The target is the molybdopterin synthase sulfur carrier subunit.

Target sequence: MIRVLLFANLQEEAGRSELQIEKENITVAELKDIVATEYNVPVLAPIMVAINEEYANEDDTIQSGDVVALIPPVSGG

Starting binder, a nanobody numbered sequentially along its chain: QVQLQESGGGLVQAGGSLRLSCAAAGRTSSIATMGWFRQAPGKEREFVGTMFLPNGATYYADSVKGRFIISRDNAKNTVYLQMNSLKPEDTAVYYCAALSVVISEIKAEEYWGQGTQVTVSS

Computed backbone of the complex, before any changes:
Amino acid sequence: MIRVLLFANLQEEAGRSELQIEKENITVAELKDIVATEYNVPVLAPIMVAINEEYANEDDTIQSGDVVALIPPVSGG
Amino acid sequence: QVQLQESGGGLVQAGGSLRLSCAAAGRTSSIATMGWFRQAPGKEREFVGTMFLPNGATYYADSVKGRFIISRDNAKNTVYLQMNSLKPEDTAVYYCAALSVVISEIKAEEYWGQGTQVTVSS
Repeated sequence: MIRVLLFANLQEEAGRSELQIEKENITVAELKDIVATEYNVPVLAPIMVAINEEYANEDDTIQSGDVVALIPPVSGG
Repeated sequence: QVQLQESGGGLVQAGGSLRLSCAAAGRTSSIATMGWFRQAPGKEREFVGTMFLPNGATYYADSVKGRFIISRDNAKNTVYLQMNSLKPEDTAVYYCAALSVVISEIKAEEYWGQGTQVTVSS
């Protein structure tokens, strides 16, 4: 179980502050795709990702039990 | 908790350049992103560009890509918008904005400056 924390406008678009994803050993890029396609949260805009409170790159891997924060730019809204 | 102050706006001829500054004060350690928006007369406010402060990555609206450059001075907690090859269509009030994030508390808060006018004459 990967916990995905949604901030700012991502939280508003999803209607919730957190997603639980039953995956393991996936990349940041793969996680973004899952969130966009399976949860209908449009994370196609530029996004900063943190894994267990450390900022990560697209190729970094996420394991079961990790907490992943998705941080969008300021949205104006 | 965070105050943003823009400066550097003014009148410039088409084809010219101008550099805007946005100084952050207060509790700046939790700022995750800083960016620029603009609002032209009769139009909605639009995204210009942003920087993710932890890694310095920048992203721009298509209308300014290649002409505008965001940079920063960490020692002064300041982000810059270098505007080159200016067009009359760039005329707007430019706003600095920041997103403060404390991941451990699952909290985010937006902060905005008061805006600075940029006018590009033909």

All structures and binding effects here are computed rather than measured.

Does the T50M/V101L mutant bind more tightly or more loosely than its parent, the starting binder?

Prediction: More loosely. In the binder's CDR2, Met50 still rests on target Pro73, and in CDR3, Leu101 keeps valine's partners, target Phe7 and Ile71. However, binder Thr33 and Phe52 lose Pro73, and binder Phe37 loses target Ser75. The larger side chains may push their neighbours off the surface. The parent stays.

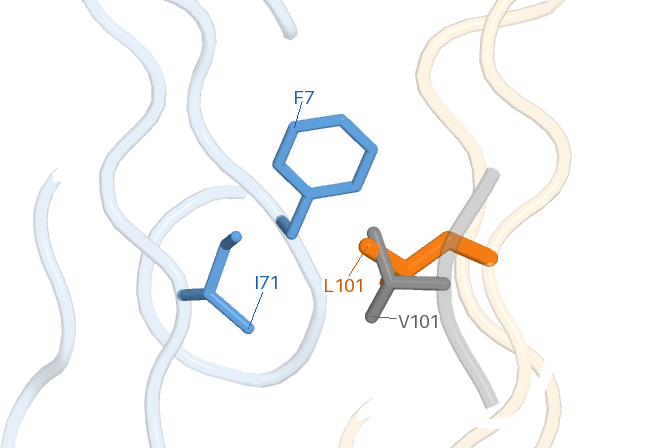
V101L beside target Phe7 and Ile71, with the old side chain gray, the new one orange and target residues blue. Here and below, any dashes link polar atoms that lie close in one sampled model; the text goes by what most predictions agree on, which may be fewer bonds.

Is A32T/I103R worth making?

Prediction: Probably not; binding is expected to fall. Position 32 in CDR1 only grazes the target as either alanine or threonine. In CDR3, Ile103 lies against target Glu53, Ala69 and Ile71. Arginine keeps Glu53, reaches Phe7 and hydrogen-bonds to Tyr55, but leaves Ala69 and Ile71. That nonpolar patch may be a poor home for a long, charged side chain. Neither edit is kept.

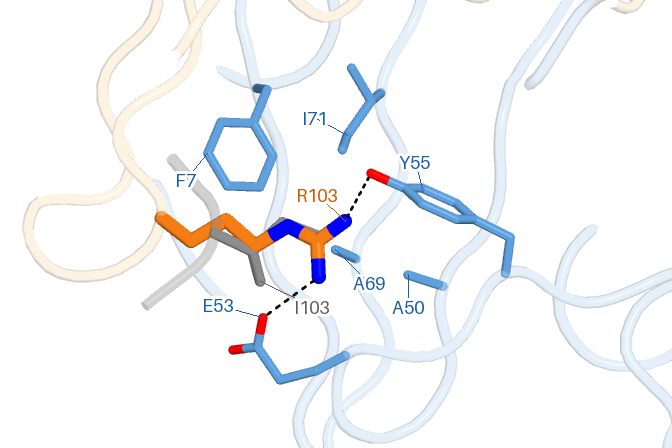
I103R with target Phe7, Glu53, Tyr55, Ala69 and Ile71.

Does T50L/A98K make the nanobody a weaker binder?

Prediction: Yes, far weaker. In the parent, Thr50 sits on target Pro73, and Ala98 in CDR3 just brushes target Val74. The mutant has no reliable modelled placement, so its contacts cannot explain the loss. Extra bulk at 50 or a long, charged lysine at 98 could be responsible. The parent stays.

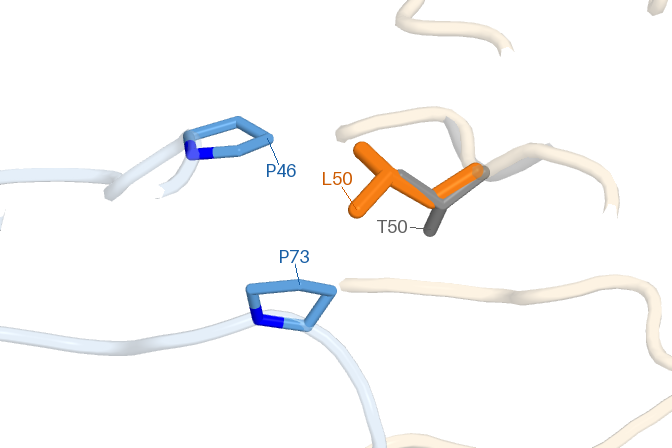
T50L laid onto the parent's pose, near target Pro46 and Pro73.

Good or bad for binding: F52E/L99F?

Prediction: Bad. Phe52 in CDR2 covers target Pro46, Ile47, Met48 and Pro73, whereas glutamate retains only Met48. In CDR3, Phe99 adds target Ile71, Pro72 and Val74 to leucine's contact with Ala8, but binder Thr33 and Thr50 come off Pro73. Putting a charge in place of a ring on a hydrophobic surface plausibly outweighs those gains. Both edits are dropped.

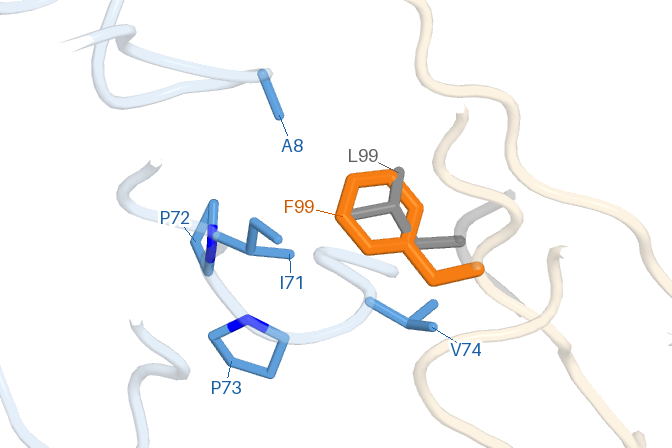
L99F with target Ala8, Ile71, Pro72, Pro73 and Val74.

The binder must be at least as good as the parent. Does F52L/L99F clear that bar?

Prediction: No, it falls short. Leu52 is hydrophobic, yet only skims the target's Pro46, Met48 and Pro73. Phe99 trades target Ala8 for the stretch from Ile71 to Val74, while binder Ala97 loses Val74. Position 52 may need the breadth of a ring, though L99F is shared with the previous mutant and could account for both losses. The parent stays.

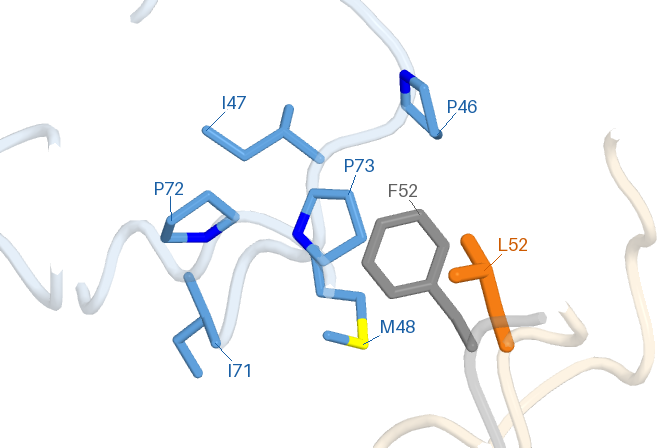
F52L with target Pro46, Ile47, Met48 and Pro73.

Would A32N/I103L tighten or loosen binding?

Prediction: It would loosen it. Asn32 gains a hydrogen bond to target Tyr55 and leans on Ile71, both of which alanine hardly reaches. Leu103 touches target Phe7 and Glu53 but, like arginine, gives up Ala69 and Ile71. Since leucine and isoleucine differ only in branching, shape may matter here as well as hydrophobicity. Neither edit is kept.

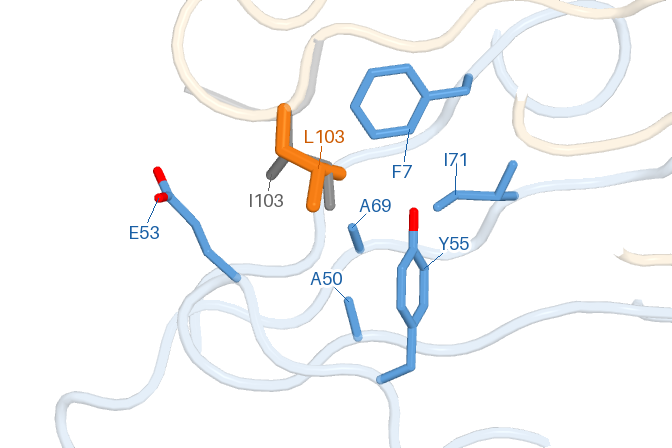
I103L with target Phe7, Glu53, Ala69 and Ile71.

What about I106E/A108S: is it worth making?

Prediction: Probably, yes; a gain in binding is expected. In CDR3, Ile106 lies on target Leu5 and Phe7. Glutamate keeps Leu5 and forms a salt bridge with target Arg3, despite the like charge of target Glu18 nearby. Ser108 retains alanine's contact with Phe7 and adds a hydrogen bond to the backbone of target Ala8. Elsewhere, binder Thr33 gains a hydrogen bond to the target's Val74 backbone.

Both new side chains find polar partners while retaining some packing, which probably explains the gain, though their shares cannot be separated. This mutant becomes the parent.

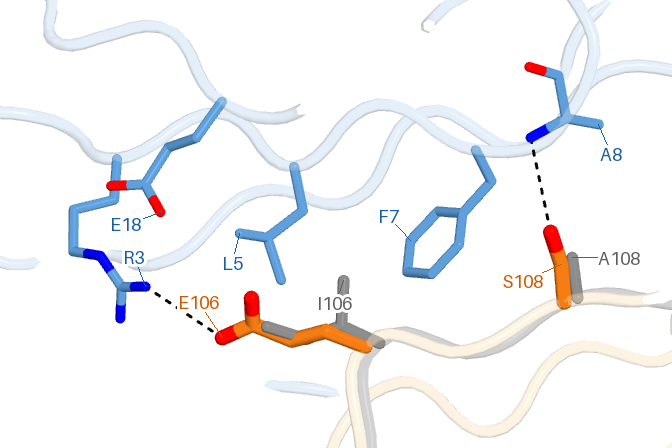
I106E/A108S with target Arg3, Leu5, Phe7, Ala8 and Glu18.

Does A97W/I103Y weaken binding relative to this parent?

Prediction: Yes, greatly. Ala97 in CDR3 touches target Val74, and tryptophan extends to Pro73 as well. Tyr103 picks up target Ala50 and keeps Glu53 and Ala69, but loses Ile71. Meanwhile, binder Thr33 loses its hydrogen bond and binder Phe37 leaves target Gly76. Two large rings may be more than this close fit can accommodate. The parent stays.

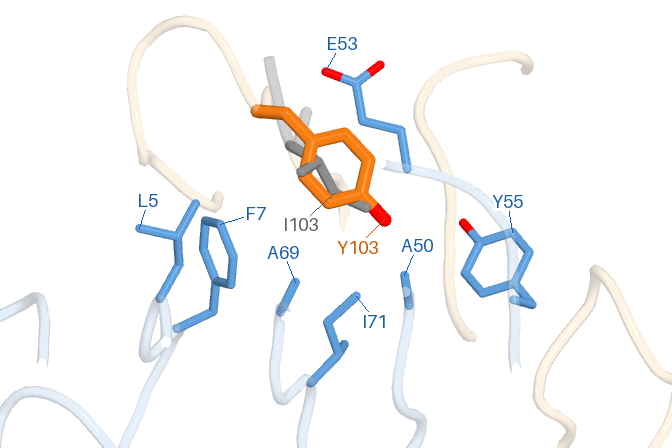
I103Y with target Ala50, Glu53, Ala69 and Ile71.

Is F52Y/E106V good or bad for binding?

Prediction: Very bad. Tyr52 preserves all of phenylalanine's packing and adds hydrogen bonds to the backbone of target Pro46 and Ile71. Val106 rests on target Leu5 and Phe7 but cannot form the Arg3 salt bridge. Binder Thr33 also loses both Pro73 and its bond to Val74. The new hydrogen bonds apparently fail to make up for these losses. Both edits are dropped.

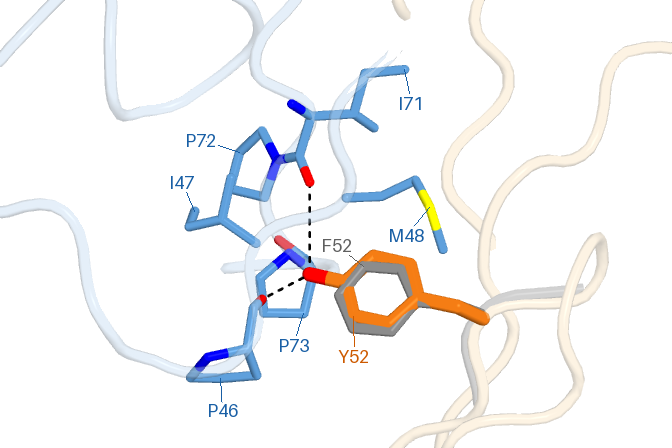
F52Y with target Pro46, Ile47, Met48, Ile71, Pro72 and Pro73.

Does T33L/P54L at least match the parent?

Prediction: No, it falls far short. In CDR1, Leu33 still touches target Pro73 but has no hydroxyl to offer the Val74 backbone, and the hydrogen bond disappears. In CDR2, Leu54 keeps proline's contact with target Tyr55 and loses Met48. Binder Thr50 and Phe52 both come off Pro73, suggesting that the added bulk props this part of the interface open. The parent stays.

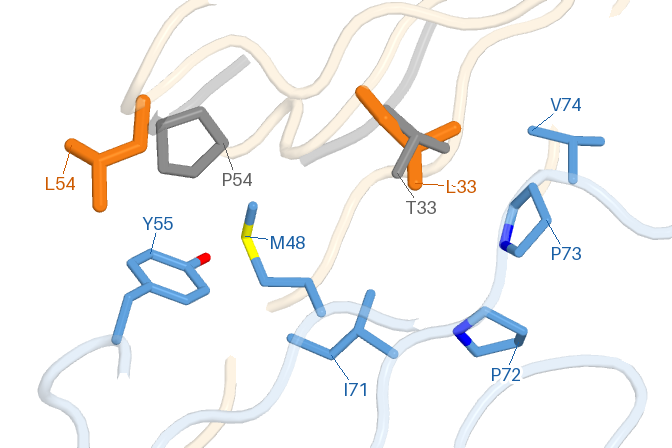
T33L/P54L with target Met48, Tyr55, Pro73 and Val74.

Does the F52Y/E106D mutant hold the target more tightly or more loosely than the parent does?

Prediction: Much more loosely. Tyr52 again keeps the ring's packing and hydrogen-bonds to the backbone of target Pro46. Asp106 preserves the negative charge but loses both target Arg3 and Leu5, merely brushing Phe7 and Gln11. Being one carbon shorter than glutamate, it may lack the necessary reach, although the tyrosine could also contribute to the drop. Neither edit is kept.

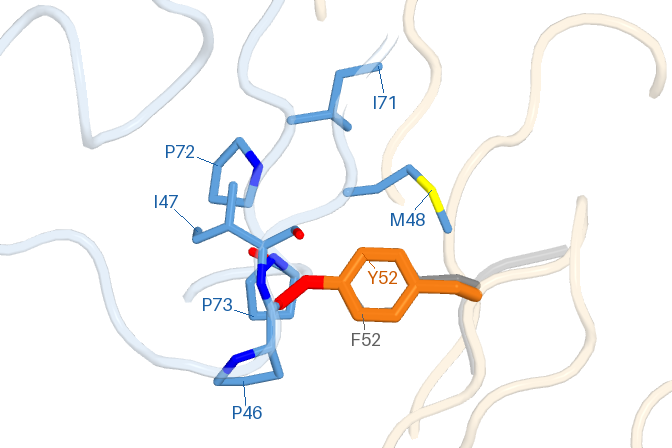
F52Y beside target Pro46, Met48, Ile71 and Pro73.

Is there a case for making I103S/S108V?

Prediction: Probably not; binding is expected to fall sharply. The mutant cannot be placed on the target with confidence, so only the parent offers clues. Serine at 103 removes most of the hydrocarbon that meets target Ala69 and Ile71, and valine at 108 has no hydroxyl for the backbone of target Ala8. Either could be costly. The parent stays.

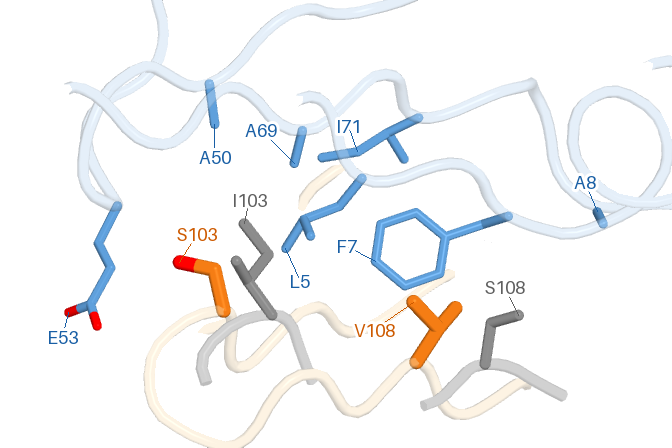
I103S/S108V with target Phe7, Ala8, Glu53, Ala69 and Ile71.

Is the A97W/L99I mutant a weaker binder than the parent?

Prediction: Yes, much weaker. Trp97 spreads from target Val74 onto Pro73 and Ser75, while binder Phe37 loses Ser75 and Gly76 and binder Thr33 loses its hydrogen bond. Ile99 retains only target Ala8, where leucine also reaches Pro72 and Val74. Both Trp97 mutants disturb the same binder neighbours, which points to crowding around the target's C-terminal tail. Both edits are dropped.

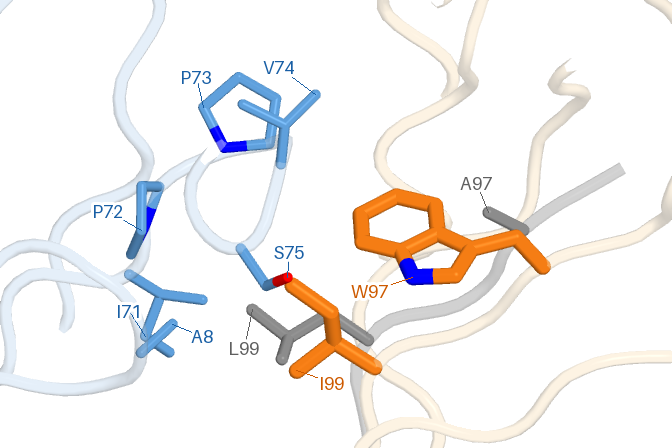
A97W/L99I with target Ala8, Pro72, Pro73, Val74 and Ser75.

Good or bad for binding: F52Y/Y59P?

Prediction: Very bad. Tyr52 keeps its packing and bonds to the target's Pro46 backbone, and Pro59 in CDR2 touches Pro46 as Tyr59 does. Yet binder Thr33 loses Pro73 and its hydrogen bond, and binder Leu99 leaves Val74. Proline may distort the binder's backbone. Tyr52 is also suspect, since it now accompanies large losses with three different partner edits, though it is never tested alone. The parent stays.

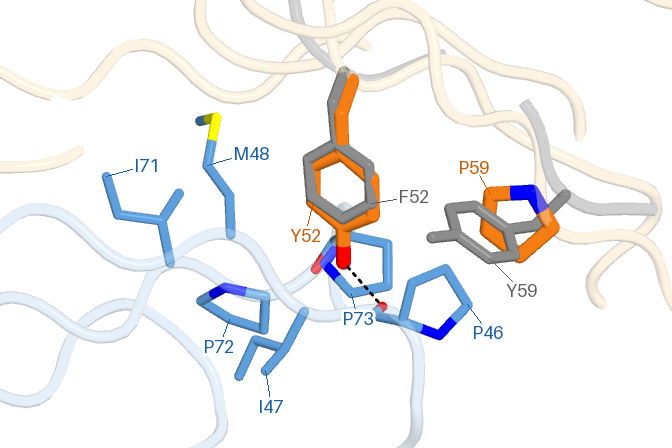
F52Y/Y59P with target Pro46, Ile47, Met48, Pro72 and Pro73.

If the requirement is to equal or beat the parent, does A97V/E110V qualify?

Prediction: No, it falls short. Val97 touches target Val74 just as alanine does. Glu110 in CDR3 lies against Val74 and hydrogen-bonds to both the backbone and side chain of target Ser75, whereas valine makes neither bond and scarcely reaches Val74. Losing this polar hold on the tail is the likelier cause. Neither edit is kept.

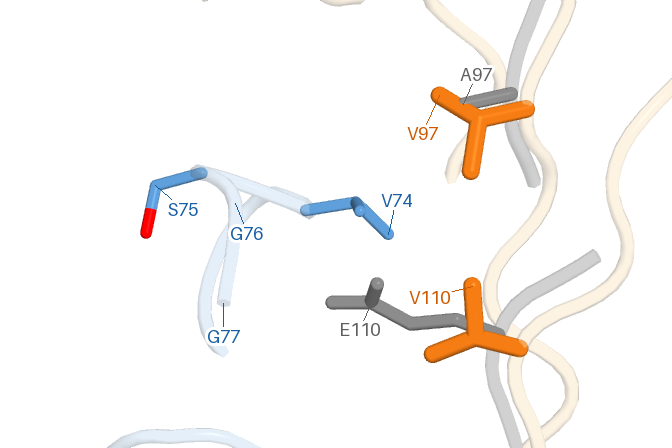
A97V/E110V with target Val74, Ser75, Gly76 and Gly77.

Would T33S/P54A bind more tightly or more loosely than the parent?

Prediction: More tightly. Ser33 gives up threonine's contact with target Pro73 but keeps the hydrogen bond to the Val74 backbone. Ala54 stays on target Tyr55 and loses Met48. Binder Glu110 gains a hydrogen bond to the backbone of target Gly76. With leucines at these same positions faring much worse, smaller side chains may let the binder settle more comfortably, though neither edit can be credited alone. Both are carried forward.

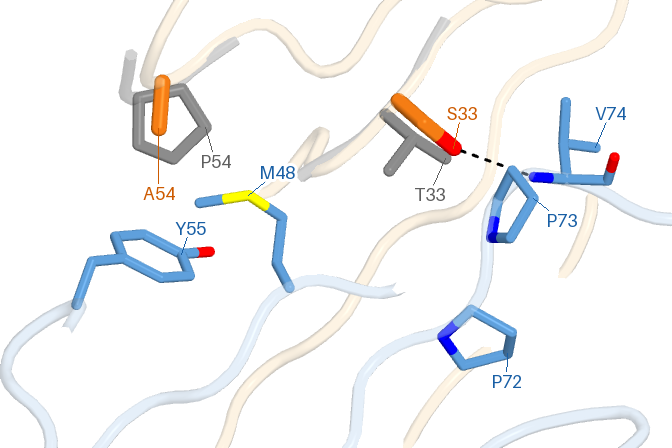
T33S/P54A with target Met48, Tyr55, Pro73 and Val74.

The best design overall is T33S/P54A/I106E/A108S, which has a confidently modelled interface and is predicted to bind far better than the starting nanobody.

Final sequence: QVQLQESGGGLVQAGGSLRLSCAAAGRTSSIASMGWFRQAPGKEREFVGTMFLANGATYYADSVKGRFIISRDNAKNTVYLQMNSLKPEDTAVYYCAALSVVISEEKSEEYWGQGTQVTVSS

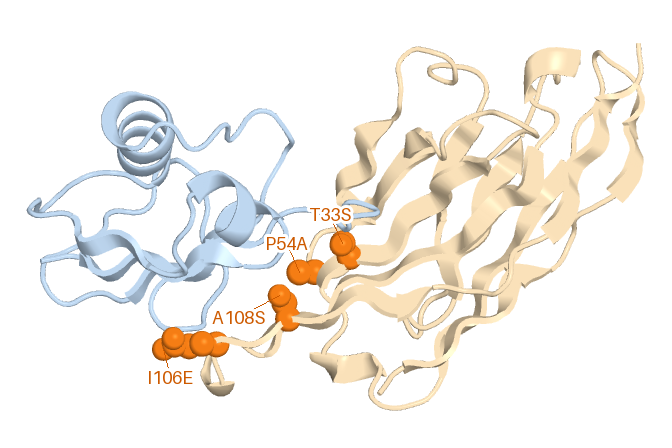
The final complex, with the target pale blue, the binder pale orange and the side chains that differ from the start as orange spheres.

The predictions for this target favor closely fitted hydrophobic side chains with well-placed polar ones around them. Binder Phe52 covers target Pro46, Ile47, Met48, Pro72 and Pro73. Binder Leu99, Val101 and Ile103 together cover the surface formed by target Phe7, Ala8, Ala69, Ile71 and Val74. Beside them, the favored pairing is binder Glu106, long enough to reach target Arg3, with Ser108 bonding to the target's Ala8 backbone.

Along the target's tail, from Pro73 to Gly77, the predictions favor a small hydroxyl side chain at binder position 33, compact residues at 50 and 97, and Glu110 for hydrogen bonding, with framework Phe37, Arg45 and Trp112 in support. Alanine at binder position 54 appears sufficient against target Tyr55.

Because every edit comes paired with another, the cautions are inferences. The predictions weigh against added bulk at binder positions 33, 50, 54 and 97, replacing Phe52 or Ile103 even with close relatives, and shortening or neutralizing the glutamates at 106 and 110. An extra contact or hydrogen bond seems to be worth little if neighbouring residues lose theirs.